# A nanobody against competence protein ComFB

The target was competence protein ComFB from Pseudomonadota: MVFNFEQVHNYYERLVFEEVAGRARAHPSFTADMLADVACVALNRLPARYVRHDVDMMFYLTEQERQAIELSLEEVLQFAFGFVGARAAKQVA

The starting nanobody, numbered sequentially along its chain, was: QLQLVESGGGLVQAGGSMRLSCAASRNIADDLIGWHRQAPGKQRELVAKIGGSRIAYADSVKGRFTISRDNTKNTVYLQMNSLKVEDTAVYYCAASRLYSLRRYWGQGTQVTVSS

Structure prediction before any mutation:
């Protein structure tokens, strides 16, 4: 018997990556490494939602749950950009 | 980036049938597609949805409505049978990627069921 866990992923990963990429234009001073740090900070503030297929989550969302996820993403991304930006500003000599 | 056009609406007598079509401007095999409806003075409600191999219906239409998809025509259908006056509404098609919360809406098509 061969086990394959390659499909197992956190549902929020792709959502966060798309959101960070879409917001990068508003933060031109952020490097690629800083944007990756933003994604990490955001993901660590979202609940764990492991799935094999994105449809296992997306298809079953109610309209209320979808709206709650949208609000949570806005909050965690706003925080993550601020946190990474403030940290980078402290490191400038 | 995605355009949706509904068609097939009109006037039908109670007990009758009607098929709605939602034509998409691109391939929608990997999208979550839903039919929603809004009666005058009411909130828009989900009627049926299809994503991957999954299909679901609102309780009020189970057994009467059937959603289907033809990926070669980039079109989703809603077959409506045993129509009731309560089914009178504007019917909207909505689509999103399974990994995105961004949703695209069609313009709507009116369905009127007369007694």
């Amino acid at each position: 018997m061969v086990f394959n866990f390659e499909q197992v992923h956190n549902y929020y990963e792709r959502l966060v990556f798309e959101e960070v990429a879409g917001r990068a234009r508003a933060h031109p001073s952020f490097t690629a490494d800083m944007l990756a740090d933003v994604a990490c900070v955001a993901l660590n503030r979202l609940p764990a939602r492991y799935v094999r297929h994105d449809v296992d989550m997306m298809f079953y969302l109610t309209e209320q749950e979808r709206q709650a996820i949208e609000l949570s993403l806005e909050e965690v991304l706003q925080f993550a950009f601020g946190f990474v930006g403030a940290r980078a500003a402290k490191q400038v000599a | 980036q995605l355009q949706l056009v509904e068609s097939g609406g009109g006037l039908v007598q109670a007990g009758g049938s009607m098929r709605l079509s939602c034509a998409a401007s691109r391939n929608i095999a990997d999208d979550l597609i839903g039919w929603h409806r809004q009666a005058p003075g009411k909130q828009r409600e989900l009627v049926a949805k299809i994503g991957g191999s999954r299909i679901a219906y609102a309780d009020s239409v189970k057994g009467r409505f059937t959603i289907s998809r033809d990926n070669t025509k980039n079109t989703v259908y809603l077959q409506m049978n045993s129509l009731k006056v309560e089914d009178t509404a504007v019917y909207y098609c909505a689509a999103s990627r399974l990994y995105s919360l961004r949703r695209y809406w069609g313009q709507g098509t009116q369905v009127t069921v007369s007694s």

All structures and binding outcomes described here were computed, not measured.

## Step 1: L101I

The binder's Leu101, in the CDR3 loop, lay against target Met58, Arg66, Ile69 and Glu70, with a backbone hydrogen bond to Arg66. With L101I, the complex was predicted to hold much as before, and the edit was not kept. Isoleucine preserved the hydrogen bond but exchanged Met58 and Ile69 for Leu73, apparently an even trade.

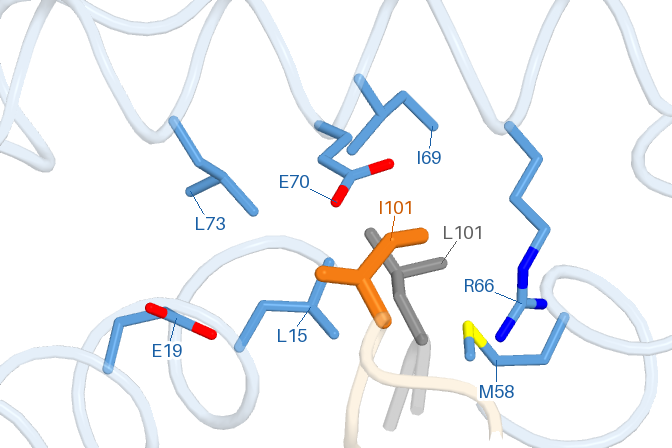
L101I near target Met58, Arg66, Glu70 and Leu73, with the old side chain gray, the new one orange and target residues blue. Dashes in these pictures mark polar contacts in a single prediction; the text counts only contacts that most of the models share.

## Step 2: G51D+R103K

The binder's Gly51, in CDR2, grazed target Val55 and Phe59, while Arg103, in CDR3, formed a salt bridge with target Glu63 and rested against Arg66. Here G51D+R103K lowered predicted binding and was dropped. No reliable pose emerged. A carboxylate beside hydrophobic residues could have been costly, as could lysine's shorter reach.

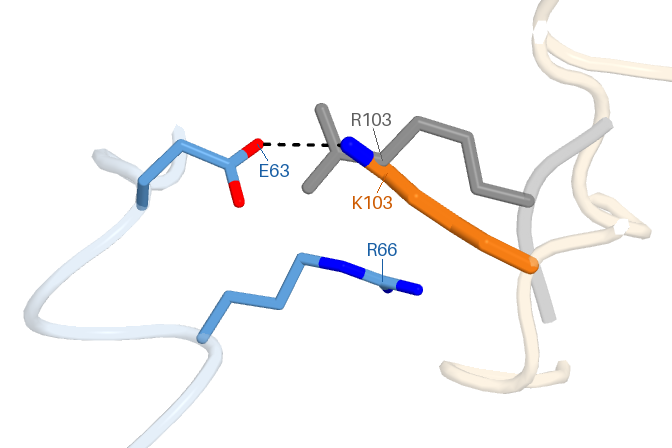
R103K beside target Glu63 and Arg66.

## Step 3: R54M+L101V

The binder's Arg54, in CDR2, lay across target Val55, Phe59 and Tyr60, paired with Asp56 and hydrogen-bonded to Tyr60. Its Leu101 sat on the target helix around Arg66. Once the binder took on R54M+L101V, its predicted engagement was impaired. The variant could not be placed with confidence, so the loss could not be traced to either edit.

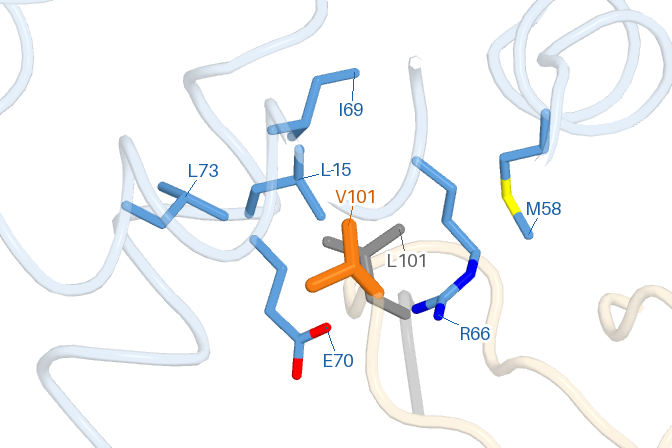
L101V among target Met58, Arg66, Ile69 and Glu70.

## Step 4: R54T+R103Y

These edits replaced the binder arginines that paired with target Asp56 and Glu63. Owing to R54T+R103Y, the modelled complex weakened greatly. There was no dependable structure, but neither new side chain was charged, and losing both salt bridges was a plausible cause.

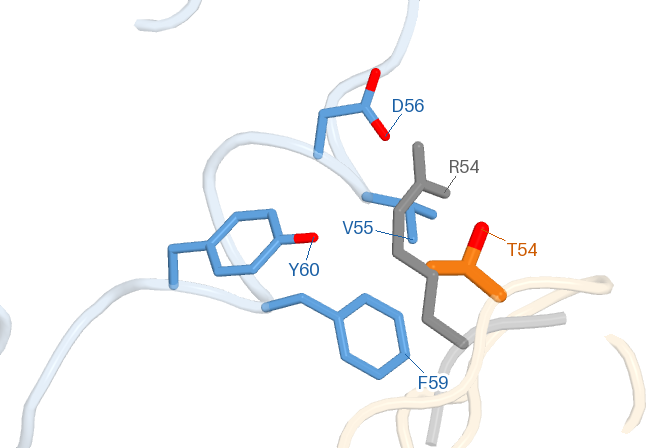
R54T near target Val55, Asp56, Phe59 and Tyr60.

## Step 5: R54S+R102S

The binder's Arg54 covered the target surface around Asp56 and Phe59, whereas its Arg102, in CDR3, only brushed target Arg66. Here R54S+R102S sharply lowered predicted binding. The pose was uncertain. Serine may have been too small to cover Phe59 from position 54, although the edits were not separated.

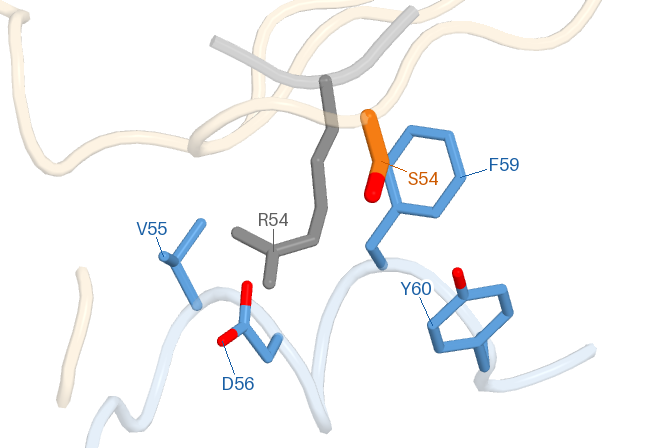
R54S near target Val55, Asp56, Phe59 and Tyr60.

## Step 6: A56M

The binder's Ala56, in CDR2, rested on target Phe59. When the binder took on A56M, its predicted engagement was preserved, and the starting sequence remained the best design so far. Methionine reached target Tyr60 as well as Phe59, and binder Lys49 gained a hydrogen bond to the backbone of target Leu61. The site seemed to allow extra bulk without rewarding it.

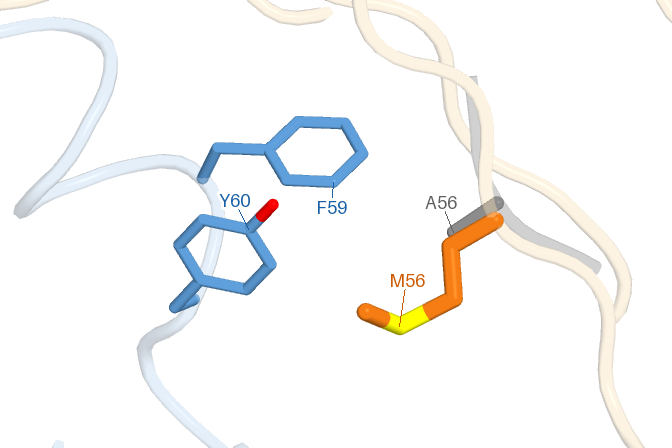
A56M beside target Phe59 and Tyr60.

## Step 7: K49L

The binder's Lys49, in CDR2, leaned on target Phe59 and hydrogen-bonded to its backbone. Owing to K49L, the predicted complex became far weaker. No trustworthy pose remained. Leucine's side chain cannot donate a hydrogen bond, which suggested that the lysine amine had helped anchor the binder.

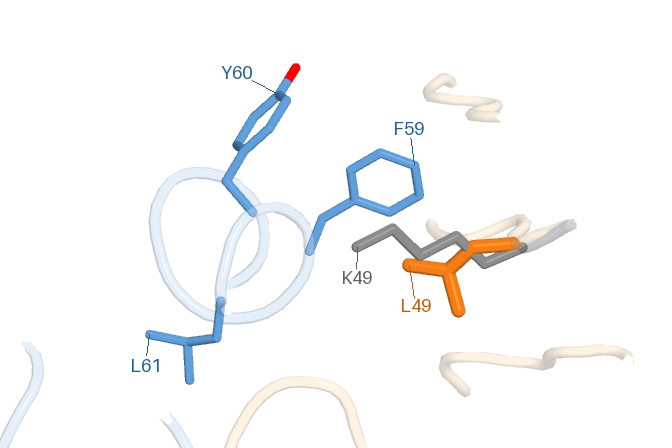
K49L, laid onto the earlier design's pose, near target Phe59, Tyr60 and Leu61.

## Step 8: R54L+R102K

The binder's Arg54 was paired with target Asp56, and its Arg102 lay at the fringe of target Arg66. Here R54L+R102K kept predicted binding steady and was not adopted. Lys102 stayed peripheral, while Leu54 gave up the salt bridge but still covered target Phe59 and Tyr60. Nonpolar contact with those rings apparently sufficed.

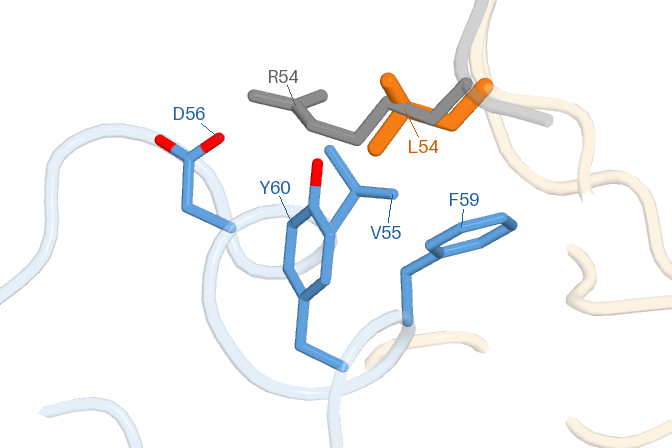
R54L near target Val55, Asp56, Phe59 and Tyr60.

## Step 9: R54L

This edit replaced only the binder's Arg54, the partner of target Val55, Asp56, Phe59 and Tyr60. With R54L alone, the binder's engagement was again expected to be preserved, so arginine stayed. Leucine once more lay on both aromatic rings, supporting the inference that the salt bridge was dispensable given suitable packing.

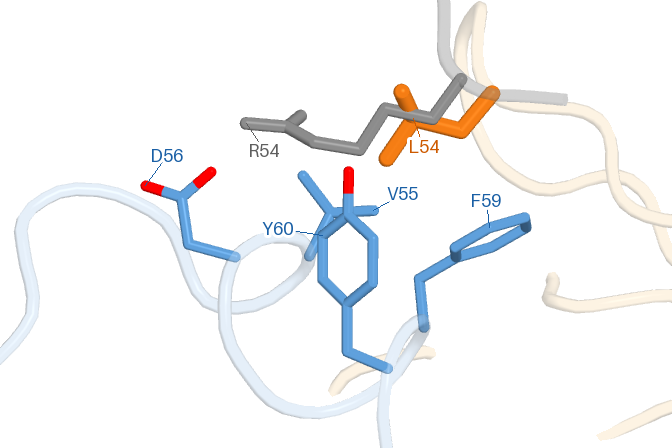
R54L beside target Asp56, Phe59 and Tyr60.

## Step 10: S100A

The binder's Ser100, in CDR3, made only glancing contact with target Leu15 and Met58. After S100A, the modelled complex held about as well as before, and the edit was set aside. Alanine skimmed the same residues and Arg66, so the hydroxyl had probably contributed little.

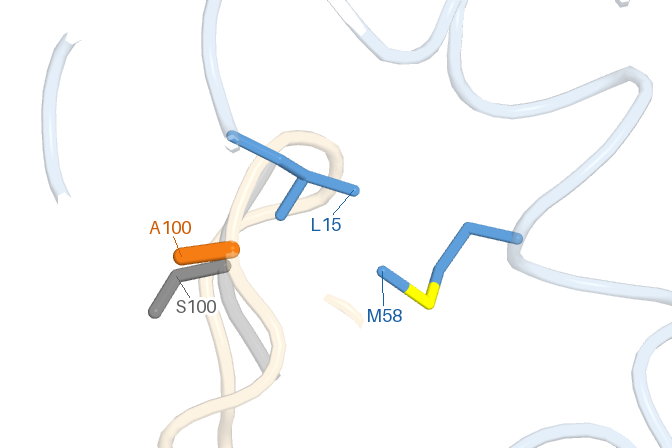
S100A near target Leu15 and Met58.

## Step 11: G51L+L101I

The binder's Gly51 scarcely reached target Val55 and Phe59, while its Leu101 met Met58, Arg66, Ile69 and Glu70. Here G51L+L101I raised predicted binding, and the variant became the best design so far.

Leu51 settled onto target Val55, Met58 and Phe59, and Ile101 traded Met58 for Leu73. Elsewhere in the binder, Tyr99 reached target Asp54, Arg102 paired with Glu19 while approaching the like-charged Arg23, and Arg54 left Tyr60. Since L101I alone had been neutral, the gain probably came from leucine covering a hydrophobic patch that glycine left open, though the edits may have cooperated.

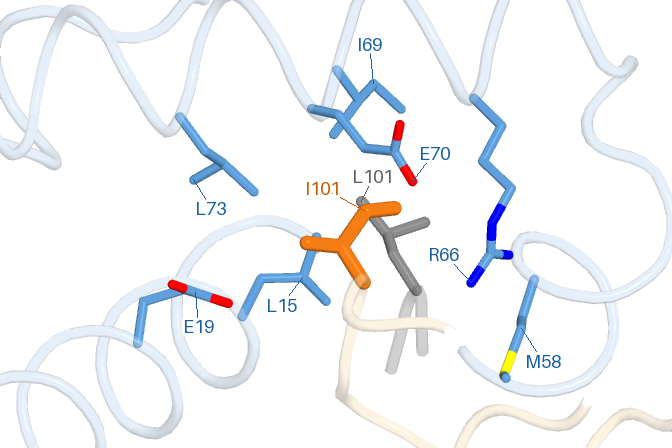
L101I among target Met58, Arg66, Ile69, Glu70 and Leu73.

## Step 12: K49I+R54M

In the new best design so far, Lys49 still held the backbone of target Phe59, and Arg54 touched target Val55, Asp56 and Phe59. Once the binder took on K49I+R54M, its predicted engagement was severely impaired. Ile49 touched Phe59 without the hydrogen bond, and Met54 kept only Val55. The pose shifted, and binder Leu32 and Leu51 lost their packing against Phe59. The resemblance to K49L pointed to the missing lysine, although R54M may have contributed.

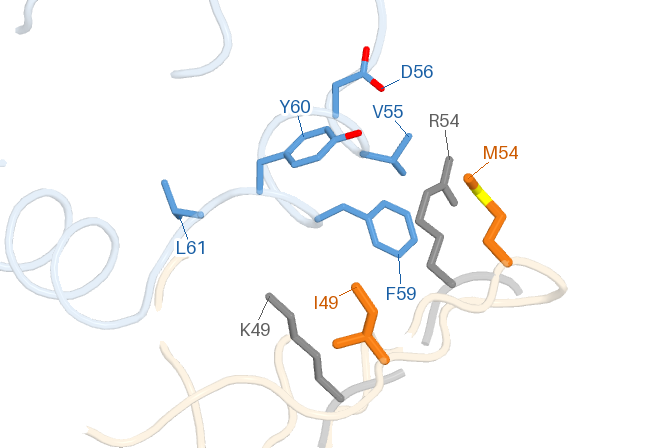
K49I+R54M near target Val55, Asp56, Phe59 and Leu61.

## Step 13: R54G+R97K

The binder's Arg54 and, in CDR3, Arg97 formed salt bridges with target Asp56 and Glu18, respectively. Owing to R54G+R97K, the computed complex weakened. Both bridges vanished, Gly54 and Lys97 hardly met the target, and binder Leu32 came away from Phe59. Unlike leucine, glycine offered no substitute packing, which may explain part of the loss.

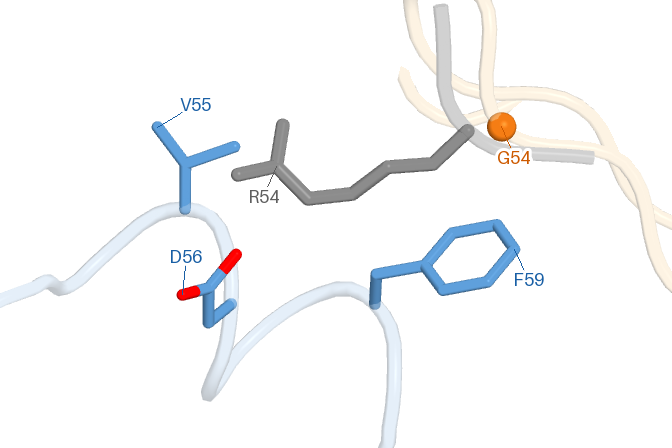
R54G near target Val55, Asp56 and Phe59.

## Step 14: S96Q

The binder's Ser96, in CDR3, hydrogen-bonded to target Arg66. Here S96Q raised predicted binding and was carried forward. Glutamine lay against target Met58 instead, and contacts changed along the loop. Binder Leu98 reached target Asp54, Tyr99 hydrogen-bonded to that aspartate, and Ile101 exchanged packing against Arg66 and Ile69 for Glu19. The longer side chain may have seated the whole loop more favorably.

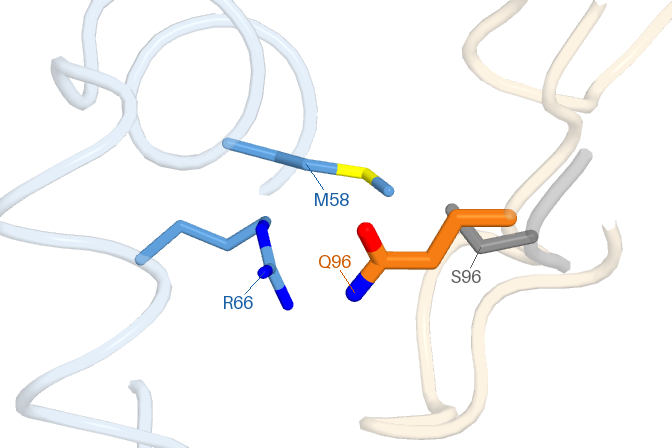
S96Q beside target Met58 and Arg66.

## Step 15: R97M

In the best design so far, Arg97 now merely skirted target Met58. When the binder took on R97M, its predicted engagement was impaired. Methionine was just as peripheral, but binder Leu98 lost its packing against target Asp54, Val55 and Met58, while Ile101 returned to Arg66. The cost therefore seemed indirect, arising from the loop's arrangement.

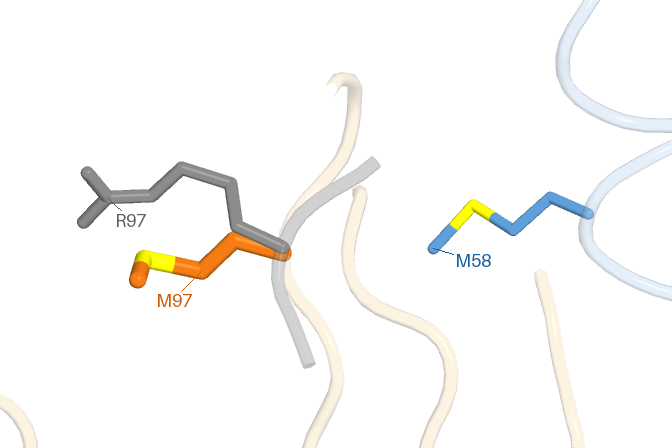
R97M near target Met58.

## Step 16: I55Y

The binder's Ile55, in CDR2, had only faint contact with target Phe59. With I55Y, the predicted complex stayed about as strong, and the edit was not retained. Tyrosine was equally marginal, so its ring presumably found nothing useful to engage.

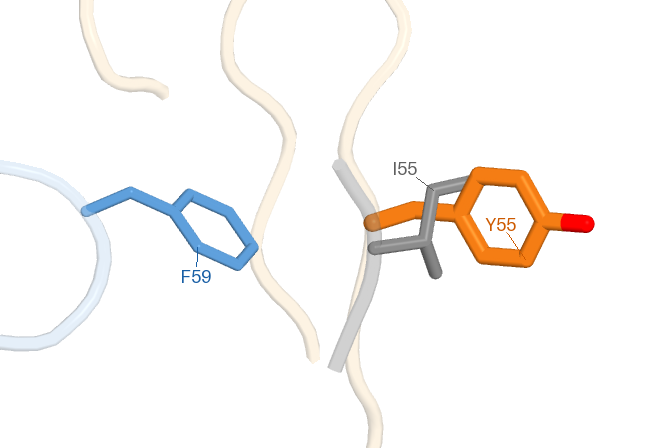
I55Y near target Phe59.

## Step 17: L98K

The binder's Leu98 nestled against target Asp54, Val55 and Met58. Here L98K lowered predicted binding. Lysine only grazed Val55 and Met58 and formed no salt bridge with Asp54, which also lost its hydrogen bond to binder Tyr99. A renewed bridge between binder Arg97 and target Glu18 did not compensate. Despite the nearby acid, this spot appeared to prefer a nonpolar side chain.

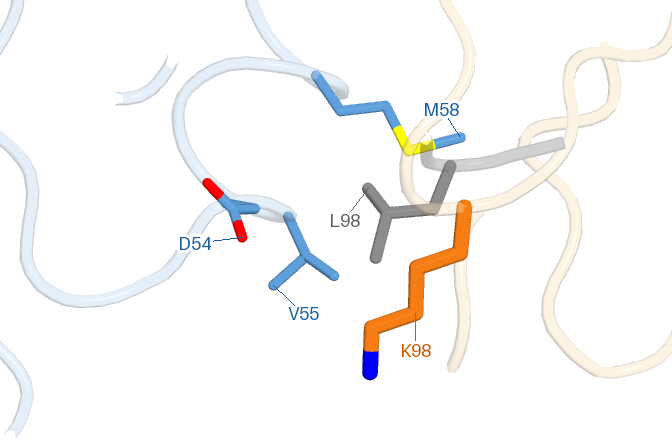
L98K beside target Asp54, Val55 and Met58.

## Step 18: Q96V+R103Y

The binder's Gln96 rested on target Met58, and its Arg103 paired with target Glu63 beside Arg66. Owing to Q96V+R103Y, the modelled complex weakened greatly. Val96 still touched Met58 and Tyr103 touched Arg66, but the salt bridge disappeared, as did the contacts of binder Leu98 with Asp54 and Ile101 with Glu19. Every variant lacking Arg103 had fared worse, suggesting that it mattered, although each carried a second edit.

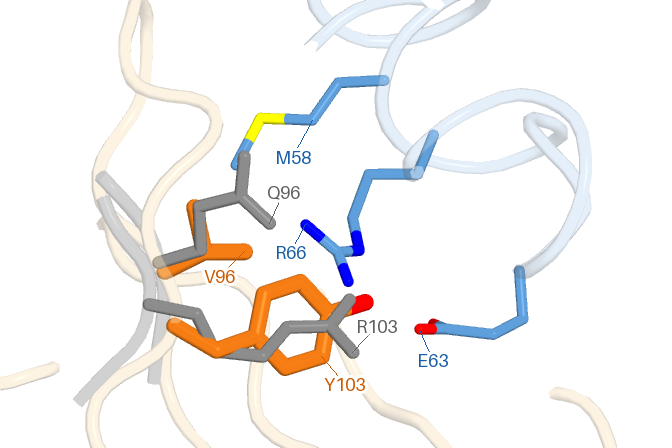
Q96V+R103Y near target Met58, Glu63 and Arg66.

## The resulting design and the target's preferences

The best design overall carried G51L+S96Q+L101I. It was predicted to bind far better than the start, with moderate confidence in the modelled interface.

Its sequence was: QLQLVESGGGLVQAGGSMRLSCAASRNIADDLIGWHRQAPGKQRELVAKILGSRIAYADSVKGRFTISRDNTKNTVYLQMNSLKVEDTAVYYCAAQRLYSIRRYWGQGTQVTVSS

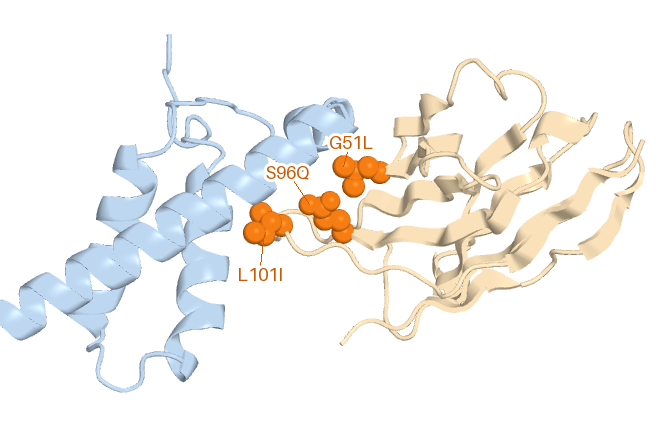
The final complex, with the target pale blue, the binder pale orange and side chains that differ from the start as orange spheres.

The predictions favored covering the target's hydrophobic Val55, Met58 and Phe59, using binder leucines at 32, 51 and 98, helped by Ala56 and Gln96. Around that patch they favored specific polar links, from binder Lys49 to the Phe59 backbone and probably from Tyr99 to Asp54 and Arg103 to Glu63. Binder position 54 accepted arginine or leucine against Phe59, and 101 accepted leucine or isoleucine near Glu70. Added bulk at binder positions 55 and 56 brought no clear gain.

The predictions argued against a nonpolar replacement for Lys49, a positive charge at 98, and treating Arg97 as expendable because it made little contact. Less certainly, since the evidence came from paired edits, they also disfavored an acid at 51, small side chains at 54 and the loss of Arg103.